# Side-chain swaps in a nanobody against a DUF6894 protein

The target is a DUF6894 family protein from Sphingomonas, or possibly one domain of it.

Target sequence: MPRYRLHLRNEHIDSPDQEGVDLPDLHAARAMAVAGIRDVLAHEVQKGAIDLRGHVDITDDSGGVLETIQFRNAALVIGDSRPQSD

Starting nanobody, numbered sequentially along the chain: QVQLQESGGGSVQAGGSLTLSCAASGYINSQNVFGWFRQAPGKENEGVAAIKRYFSITTYADSVKGRFTISRDNAKDTVYLRMNSLKPEDTAIYYCASNERGSSSREAMDYWGQGTQVTVSS

Folding the sequences together gives this model.
């Protein structure tokens, strides 16, 4: 099984992954990354904030970045405010 | 400045169960991995189980797979080790540890608890 590393970062969290995890493919790594982001968002909303800045870098074991997943792309935001007309 | 406090140790007959708790306090948001380690008399400290904070990724020593389960309750800032089917070989002082580096290795751990004794009689 290939080994992936999942590095999570936003304004308040810096969570490097020095060990990694064995997953069958990049699709599984992507699913895990999305789940991790959603867990962060759920925890932060308990404290009254939704901060969609941030990302997870999925790397191979040697540090090459395979994919970057943005927080804003891990959950669908419905019912946001529209900007005022300029 | 993280403090870790283990509880739940005790004596039990072989085949029994215990659940250990590790209560974390202080600047715990920087802690990316929590682990359980054990040291039996005359043996080296060995890793038992670890859990990553943000991805709930777990690892286990081969000797405990299928019998022990690590878990977290983020609302209580507590990590658990549920130990089933205990054997005399599981007798040890069990330690909770944590680090910021995202590694389950003993050498990566920044903070350690004081330990709790688990004794399994045959």
């Amino acid at each position: 099984m290939p080994r992936y590393r999942l590095h999570l970062r936003n304004e308040h969290i810096d969570s490097p992954d020095q060990e990694g995890v064995d997953l069958p493919d990049l699709h599984a790594a992507r699913a895990m990354a999305v789940a991790g982001i959603r867990d962060v968002l759920a925890h932060e909303v308990q404290k009254g904030a939704i901060d969609l800045r941030g990302h997870v870098d999925i790397t191979d074991d040697s540090g090459g970045v395979l994919e970057t997943i943005q927080f804003r792309n891990a959950a669908l935001v419905i019912g946001d405010s529209r900007p005022q007309s300029d | 400045q993280v403090q870790l406090q283990e509880s739940g140790g005790g004596s039990v007959q072989a085949g029994g169960s215990l659940t250990l708790s590790c209560a974390a306090s202080g600047y715990i948001n920087s802690q990316n991995v929590f682990g359980w380690f054990r040291q039996a008399p005359g043996k080296e400290n060995e890793g038992v189980a670890a859990i990553k904070r943000y991805f709930s990724i777990t690892t286990y020593a081969d000797s405990v797979k299928g019998r022990f389960t690590i878990s977290r309750d983020n609302a209580k800032d507590t990590v658990y080790l549920r130990m089933n089917s205990l054997k005399p070989e599981d007798t040890a002082i069990y330690y909770c540890a944590s680090n910021e580096r995202g590694s389950s290795s003993r050498e990566a751990m920044d903070y350690w608890g004081q330990g709790t004794q688990v004794t399994v009689s045959s």

Every structure and outcome below comes from computer prediction, and none was measured.

1. The first trial combined N29L and S30N in the binder's CDR1 with K52R in CDR2. N29 and S30 had no steady contacts, while K52 formed a salt bridge with target D17. The predicted verdict was a gain, and this variant became the incumbent. L29 lay against target H12 and I13, and N30 hydrogen-bonded to the D14 backbone. R52 kept the salt bridge and added hydrogen bonds to target S15 and the L6 backbone, as arginine's branched tip allows. Binder G102 and S103 also gained bonds to target Q18 and E19. No single swap could be credited.

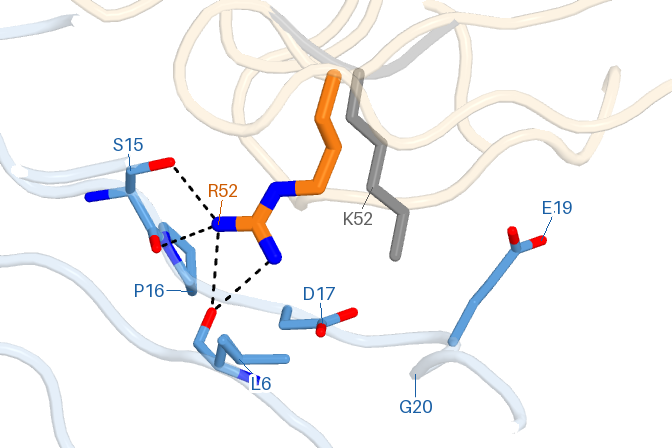
K52R near target L6, S15 and D17, with the old side chain gray, the new one orange and target residues blue. In every panel, a dashed line is a polar contact in that particular model; some don't hold up in repeat predictions, and the text doesn't count them.

2. G102R put a long, positive side chain into CDR3, where the glycine had made a backbone-to-backbone hydrogen bond with target Q18. Judged against the incumbent, the variant's predicted hold was far looser. It had no reliable placement on the target. With the two main chains so close, there may have been no room for a side chain.

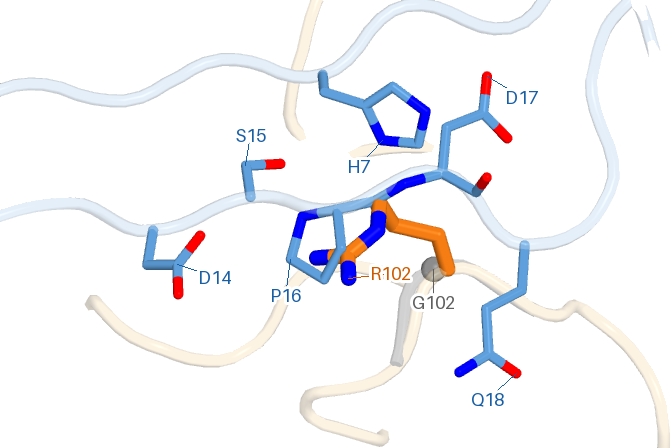
G102R laid onto the earlier design's pose, near target P16, D17 and Q18.

3. N30D, N32S and G102I came together. Both CDR1 asparagines had hydrogen-bonded to the target's D14 backbone, N32 also to S15, and G102 had paired with Q18. For binding, the trio presumably left the design far inferior to the incumbent. Its position was too uncertain to read contacts from. Losing the glycine again was a plausible cause, though the other swaps could have contributed.

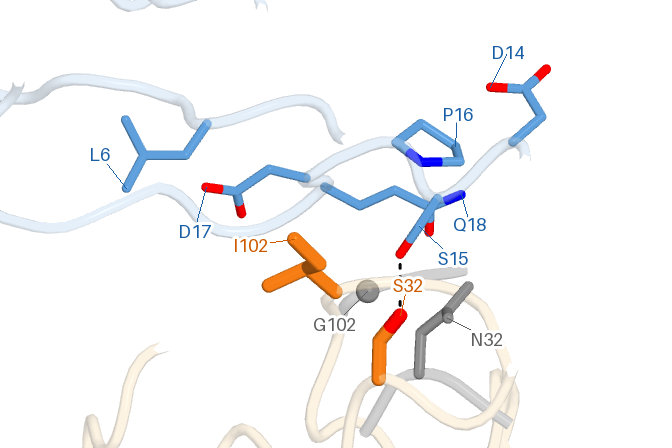
G102I and N32S near target D14, S15 and Q18.

4. G102D replaced the glycine bonded to target Q18 with a short acidic residue. The computed verdict was a large loss, with no dependable binding geometry. Repulsion from target D17 and E19 was conceivable, but positive arginine had fared badly too, so crowding or a need for glycine's flexibility fitted better.

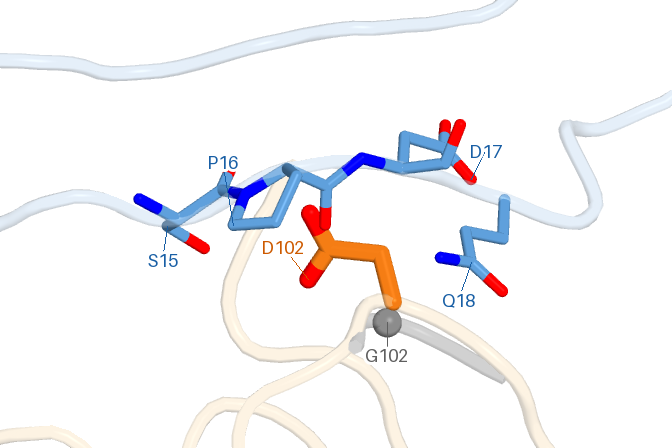
G102D laid onto the earlier design's pose, near target P16, D17 and Q18.

5. F55W, G102Y and S104Y enlarged three binder residues. F55, in CDR2, had nestled against the target's strand residues L6, L8 and V56 and helix residue G36. In CDR3, G102 and S104 had bonded to target Q18 and E19. The modelled grip was far weaker than the incumbent's, and no convincing complex emerged. The lost glycine alone could have accounted for this, leaving tryptophan's effect unknown.

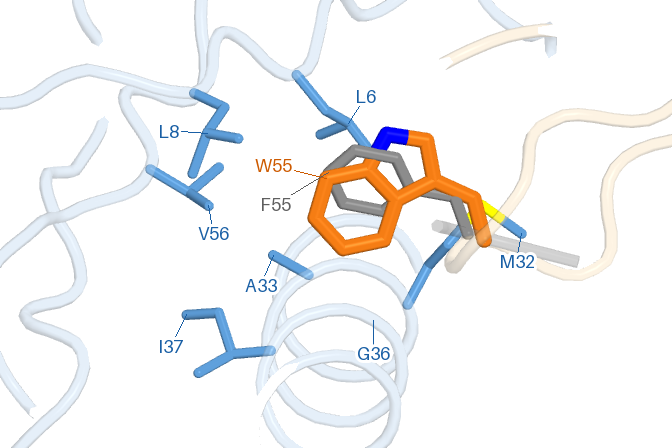
F55W among target L6, L8, G36 and V56.

6. E100K reversed the charge of a CDR3 residue that had only grazed target P16. Predicted binding was on par with the incumbent, which stayed. The lysine grazed P16 too, and binder S103 lost a contact with target E19. Although the target loop is acidic, position 100 seemed too peripheral for its charge to matter.

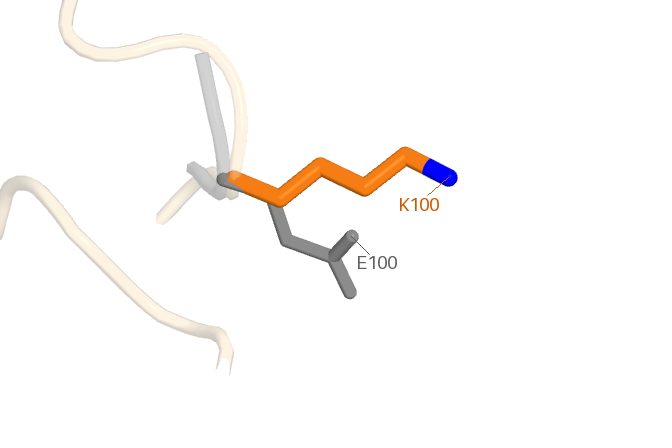
E100K, with no target residue close enough to be drawn.

7. Y54D and I57V in CDR2 were paired with S104R. Y54 had rested on target I13 and V40, I57 on V21 and M32, and S104 had hydrogen-bonded to E19. The predicted verdict was a large loss, and the binder had no well-defined seat. Burying a charge against greasy residues is usually costly, making Y54D a suspect, but the shorter valine or bulkier arginine might also have hurt.

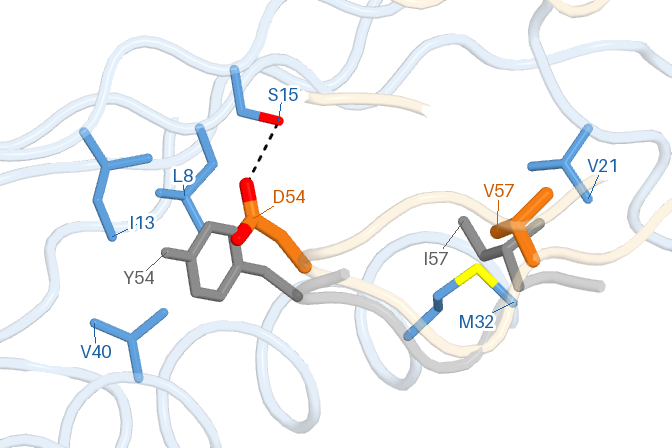
Y54D and I57V near target I13, V21, M32 and V40.

8. R52H, F55R and G102L altered the salt bridge to target D17, the ring against L6, L8, G36 and V56, and the glycine beside Q18. Against the incumbent, the computed hold was much looser, with no trustworthy arrangement. Each swap offered a possible reason: histidine is shorter and mostly uncharged, arginine suits an oily patch poorly, and leucine could crowd the paired backbones.

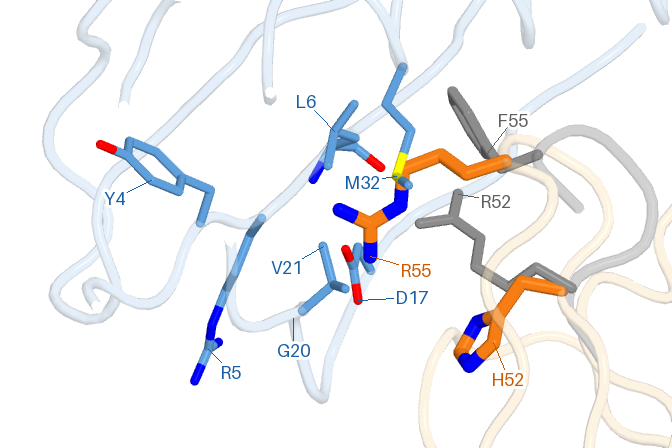
F55R and R52H laid onto the earlier design's pose, near target L6, D17 and M32.

9. S104A removed the hydroxyl from a serine that had hydrogen-bonded to target E19 through both side chain and backbone. The variant was expected to bind about as well as the incumbent and was not kept. Alanine preserved the backbone bond and sat against E19, while binder F55 and S103 lost touch with target V56 and E19, respectively. The hydroxyl appeared dispensable.

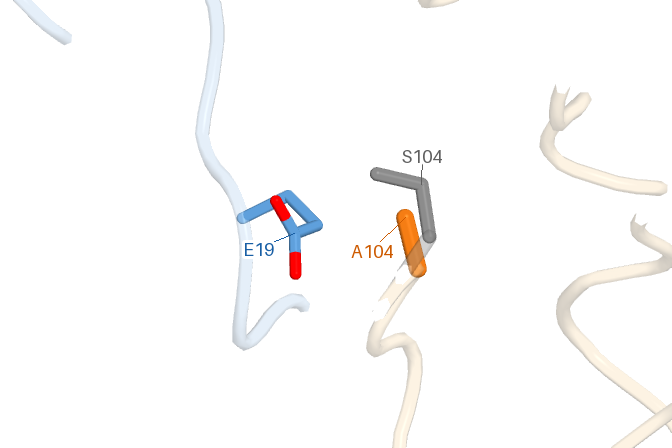
S104A beside target E19.

10. R52S shortened the residue that had bridged to target D17 and hydrogen-bonded to L6 and S15. The modelled verdict was a heavy loss, and the complex could not be placed with confidence. Serine has neither the reach nor the charge for that salt bridge, which suggested that a long basic side chain anchored the binder here.

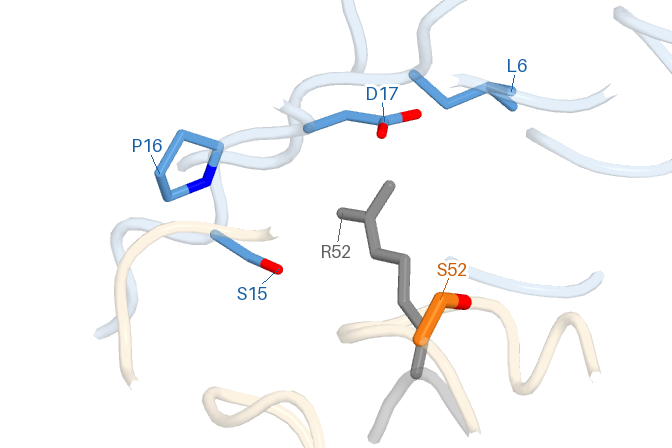
R52S laid onto the earlier design's pose, near target L6, S15 and D17.

11. G102H added a polar ring where the glycine had paired with the backbone of target Q18. The predicted hold was far looser than the incumbent's, and the docking was uncertain. Three chemically different side chains had now each done this alone, pointing to a constraint of space or backbone shape.

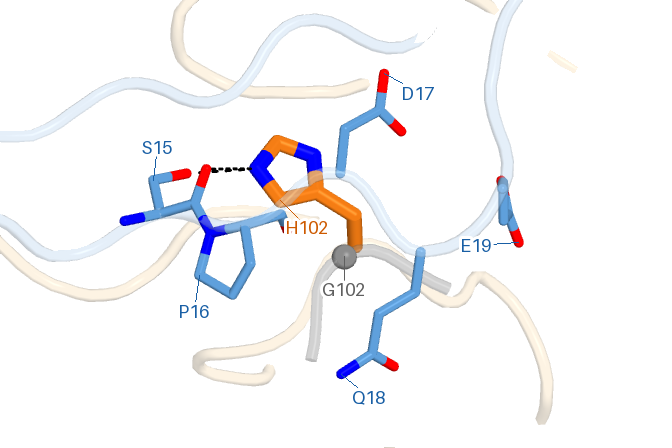
G102H near target D17, Q18 and E19.

12. F55N, G102Y and S104R changed the ring against the target's L6 and L8 patch and the residues bonded to Q18 and E19. This combination presumably bound much less well than the incumbent. No credible binding mode appeared. Asparagine would cover the greasy patch poorly, but the simultaneous loss of G102 obscured its share of the damage.

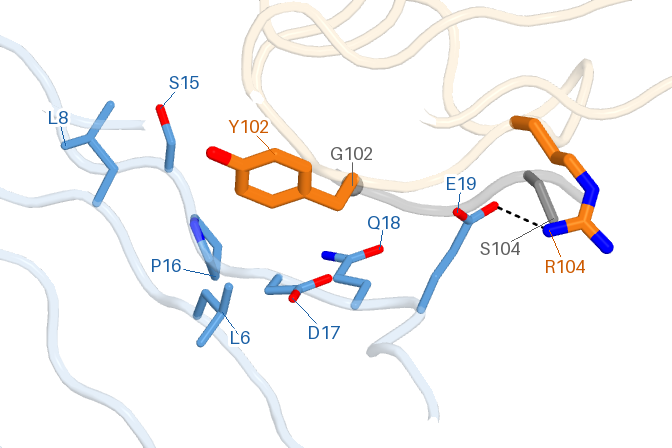
G102Y and S104R near target D17, Q18 and E19.

13. N32S was tried alone, shortening the CDR1 residue that had leaned on target S15 and hydrogen-bonded to it and the D14 backbone. The computed verdict was a gain, and the variant became the incumbent. Serine still touched S15 but made neither bond. Binder R52 also lost its bonds to S15, and L29 its packing with target H12. In exchange, F55 reached target M32 and R101 made a backbone bond with Q18. The smaller residue may have let the binder settle more snugly, and it now looked an unlikely culprit in trial 3.

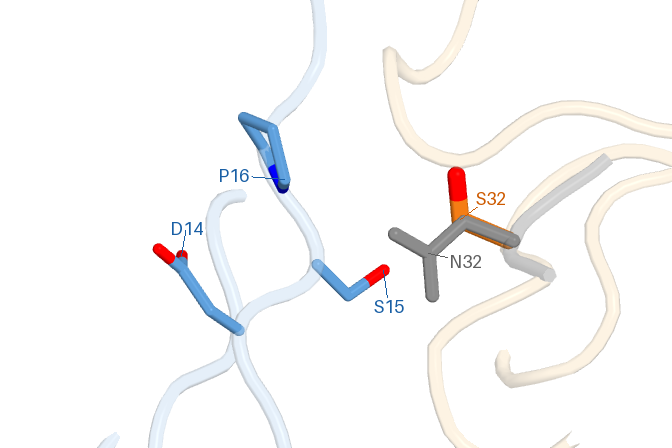
N32S near target D14, S15 and P16.

14. G102R was tried on the new incumbent, whose glycine still bonded to target Q18. The predicted grip was far weaker, again without a reliable placement. Shrinking residue 32 had apparently not eased the constraint on 102.

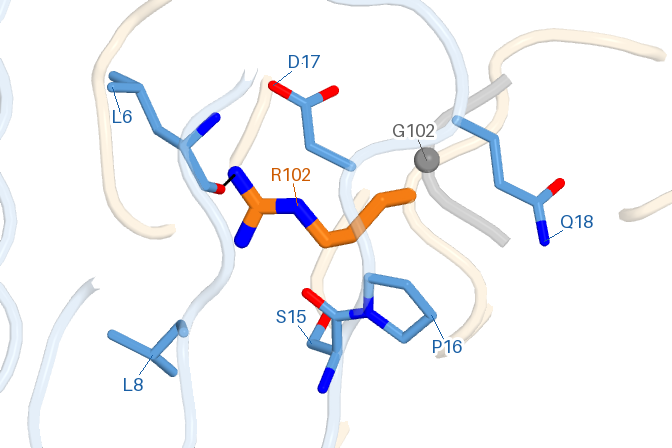
G102R near target S15, D17 and Q18.

15. S32Y, S56H and S104W put a ring into each CDR. The serines had, respectively, rested on target S15, brushed M32 and bonded to E19. Modelled binding was far inferior to the incumbent's, and the binder's position was unresolved. Crowding at 32 would fit the benefit of shrinking that residue, though histidine or tryptophan could also have been responsible.

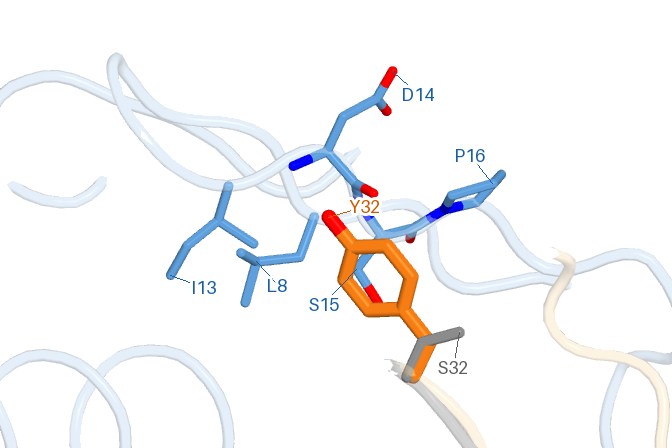
S32Y laid onto the earlier design's pose, near target I13, D14 and S15.

16. Y27R, I57L and R101Y also spanned the three CDRs. Y27 had skimmed target H12, I57 had lain against V21 and M32, and R101 had touched Q18 and bonded to its backbone. The predicted verdict was a large loss. Yet L57 and Y101 kept their predecessors' contacts, and only the faint touch at 27 vanished. The contacts did not explain a drop this size.

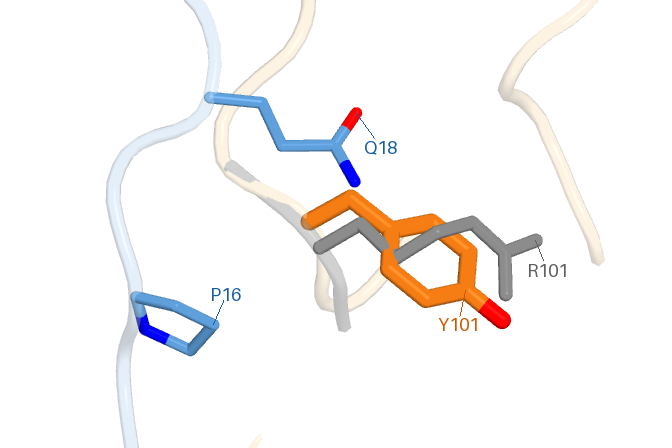
R101Y near target P16 and Q18.

17. L29F enlarged a CDR1 residue that by now only brushed target I13 and H43. The computed hold was neither firmer nor looser, so the incumbent stayed. The ring made glancing contacts with target H12, I13 and K47, probably burying too little surface at this edge to help.

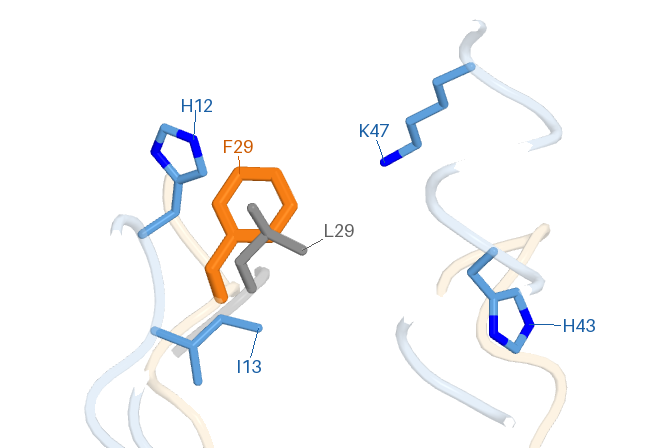
L29F near target H12, I13, H43 and K47.

18. L29S and Q31I in CDR1 joined R53A in CDR2. L29 had lightly touched target I13 and H43, R53 had grazed H43, and Q31 had no steady partner. Predicted binding was inferior to the incumbent's. S29 skimmed H12 and I13, while I31 and A53 made no lasting contact. Binder R52 regained its bonds to target S15 and N74 bonded to D39, but F55 lost target V56. The extra hydrogen bonds brought no net benefit, and the cause of the loss remained unclear.

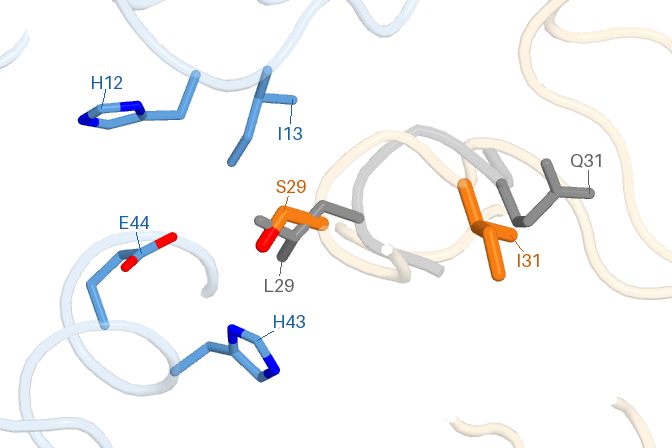
L29S and Q31I near target H12, I13 and H43.

19. S56P placed proline in CDR2, where serine had only brushed M32 on the target's helix. The modelled verdict was a gain, and the variant became the incumbent. Proline made fuller contact with M32. Its nonpolar ring suits methionine, and its restricted backbone may have steadied the loop carrying Y54, F55 and I57.

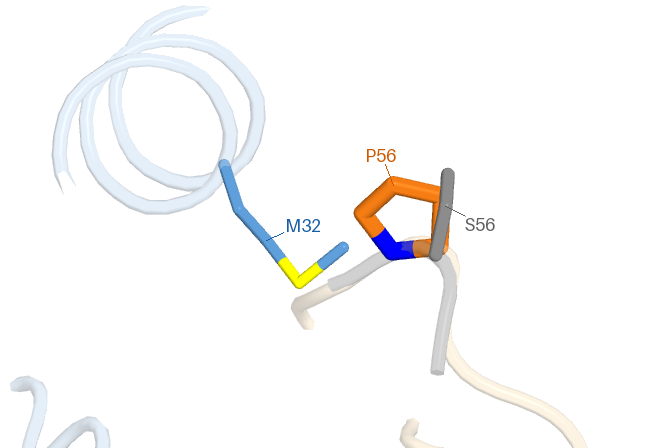
S56P beside target M32.

The best design overall came from trial 19 and carried N29L, S30N, N32S, K52R and S56P. It was predicted to bind far better than the start, with a confidently modelled interface.

Final sequence: QVQLQESGGGSVQAGGSLTLSCAASGYILNQSVFGWFRQAPGKENEGVAAIRRYFPITTYADSVKGRFTISRDNAKDTVYLRMNSLKPEDTAIYYCASNERGSSSREAMDYWGQGTQVTVSS

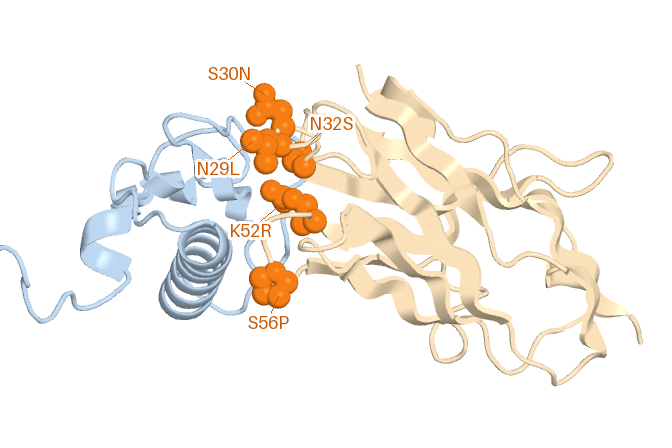
The final complex, with the target pale blue, the binder pale orange and side chains that differ from the start as orange spheres.

Against this target, the predictions favor a binder that covers a greasy patch while holding the neighboring acidic loop. On the patch, binder F55 met target L6, L8, M32, G36 and V56, Y54 met I13 and V40, and P56 and I57 shared M32. Aromatics at 54 and 55 and compact nonpolar residues at 56 and 57 fit this surface, although only the proline was tested alone. Nearby, framework R72 formed a salt bridge with target D39.

Along the loop, the predictions favor a long basic residue at binder position 52 for target D17, and glycine at 102, where the main chain bonded to target Q18 and E19. R101 and S104 added backbone bonds to the same pair, and alanine served about equally at 104. In CDR1, a small serine at 32 was preferred to asparagine against target S15, while N30 bonded to the D14 backbone. Peripheral positions 29 and 100 tolerated a swap without benefit.

The predictions argue most clearly against adding a side chain at 102 or cutting back the one at 52. Polar residues at 54 and 55 and bulky ones at 32 and 104 also look risky, though they appeared only in combinations. Close fit seemed to count for more than extra side-chain hydrogen bonds.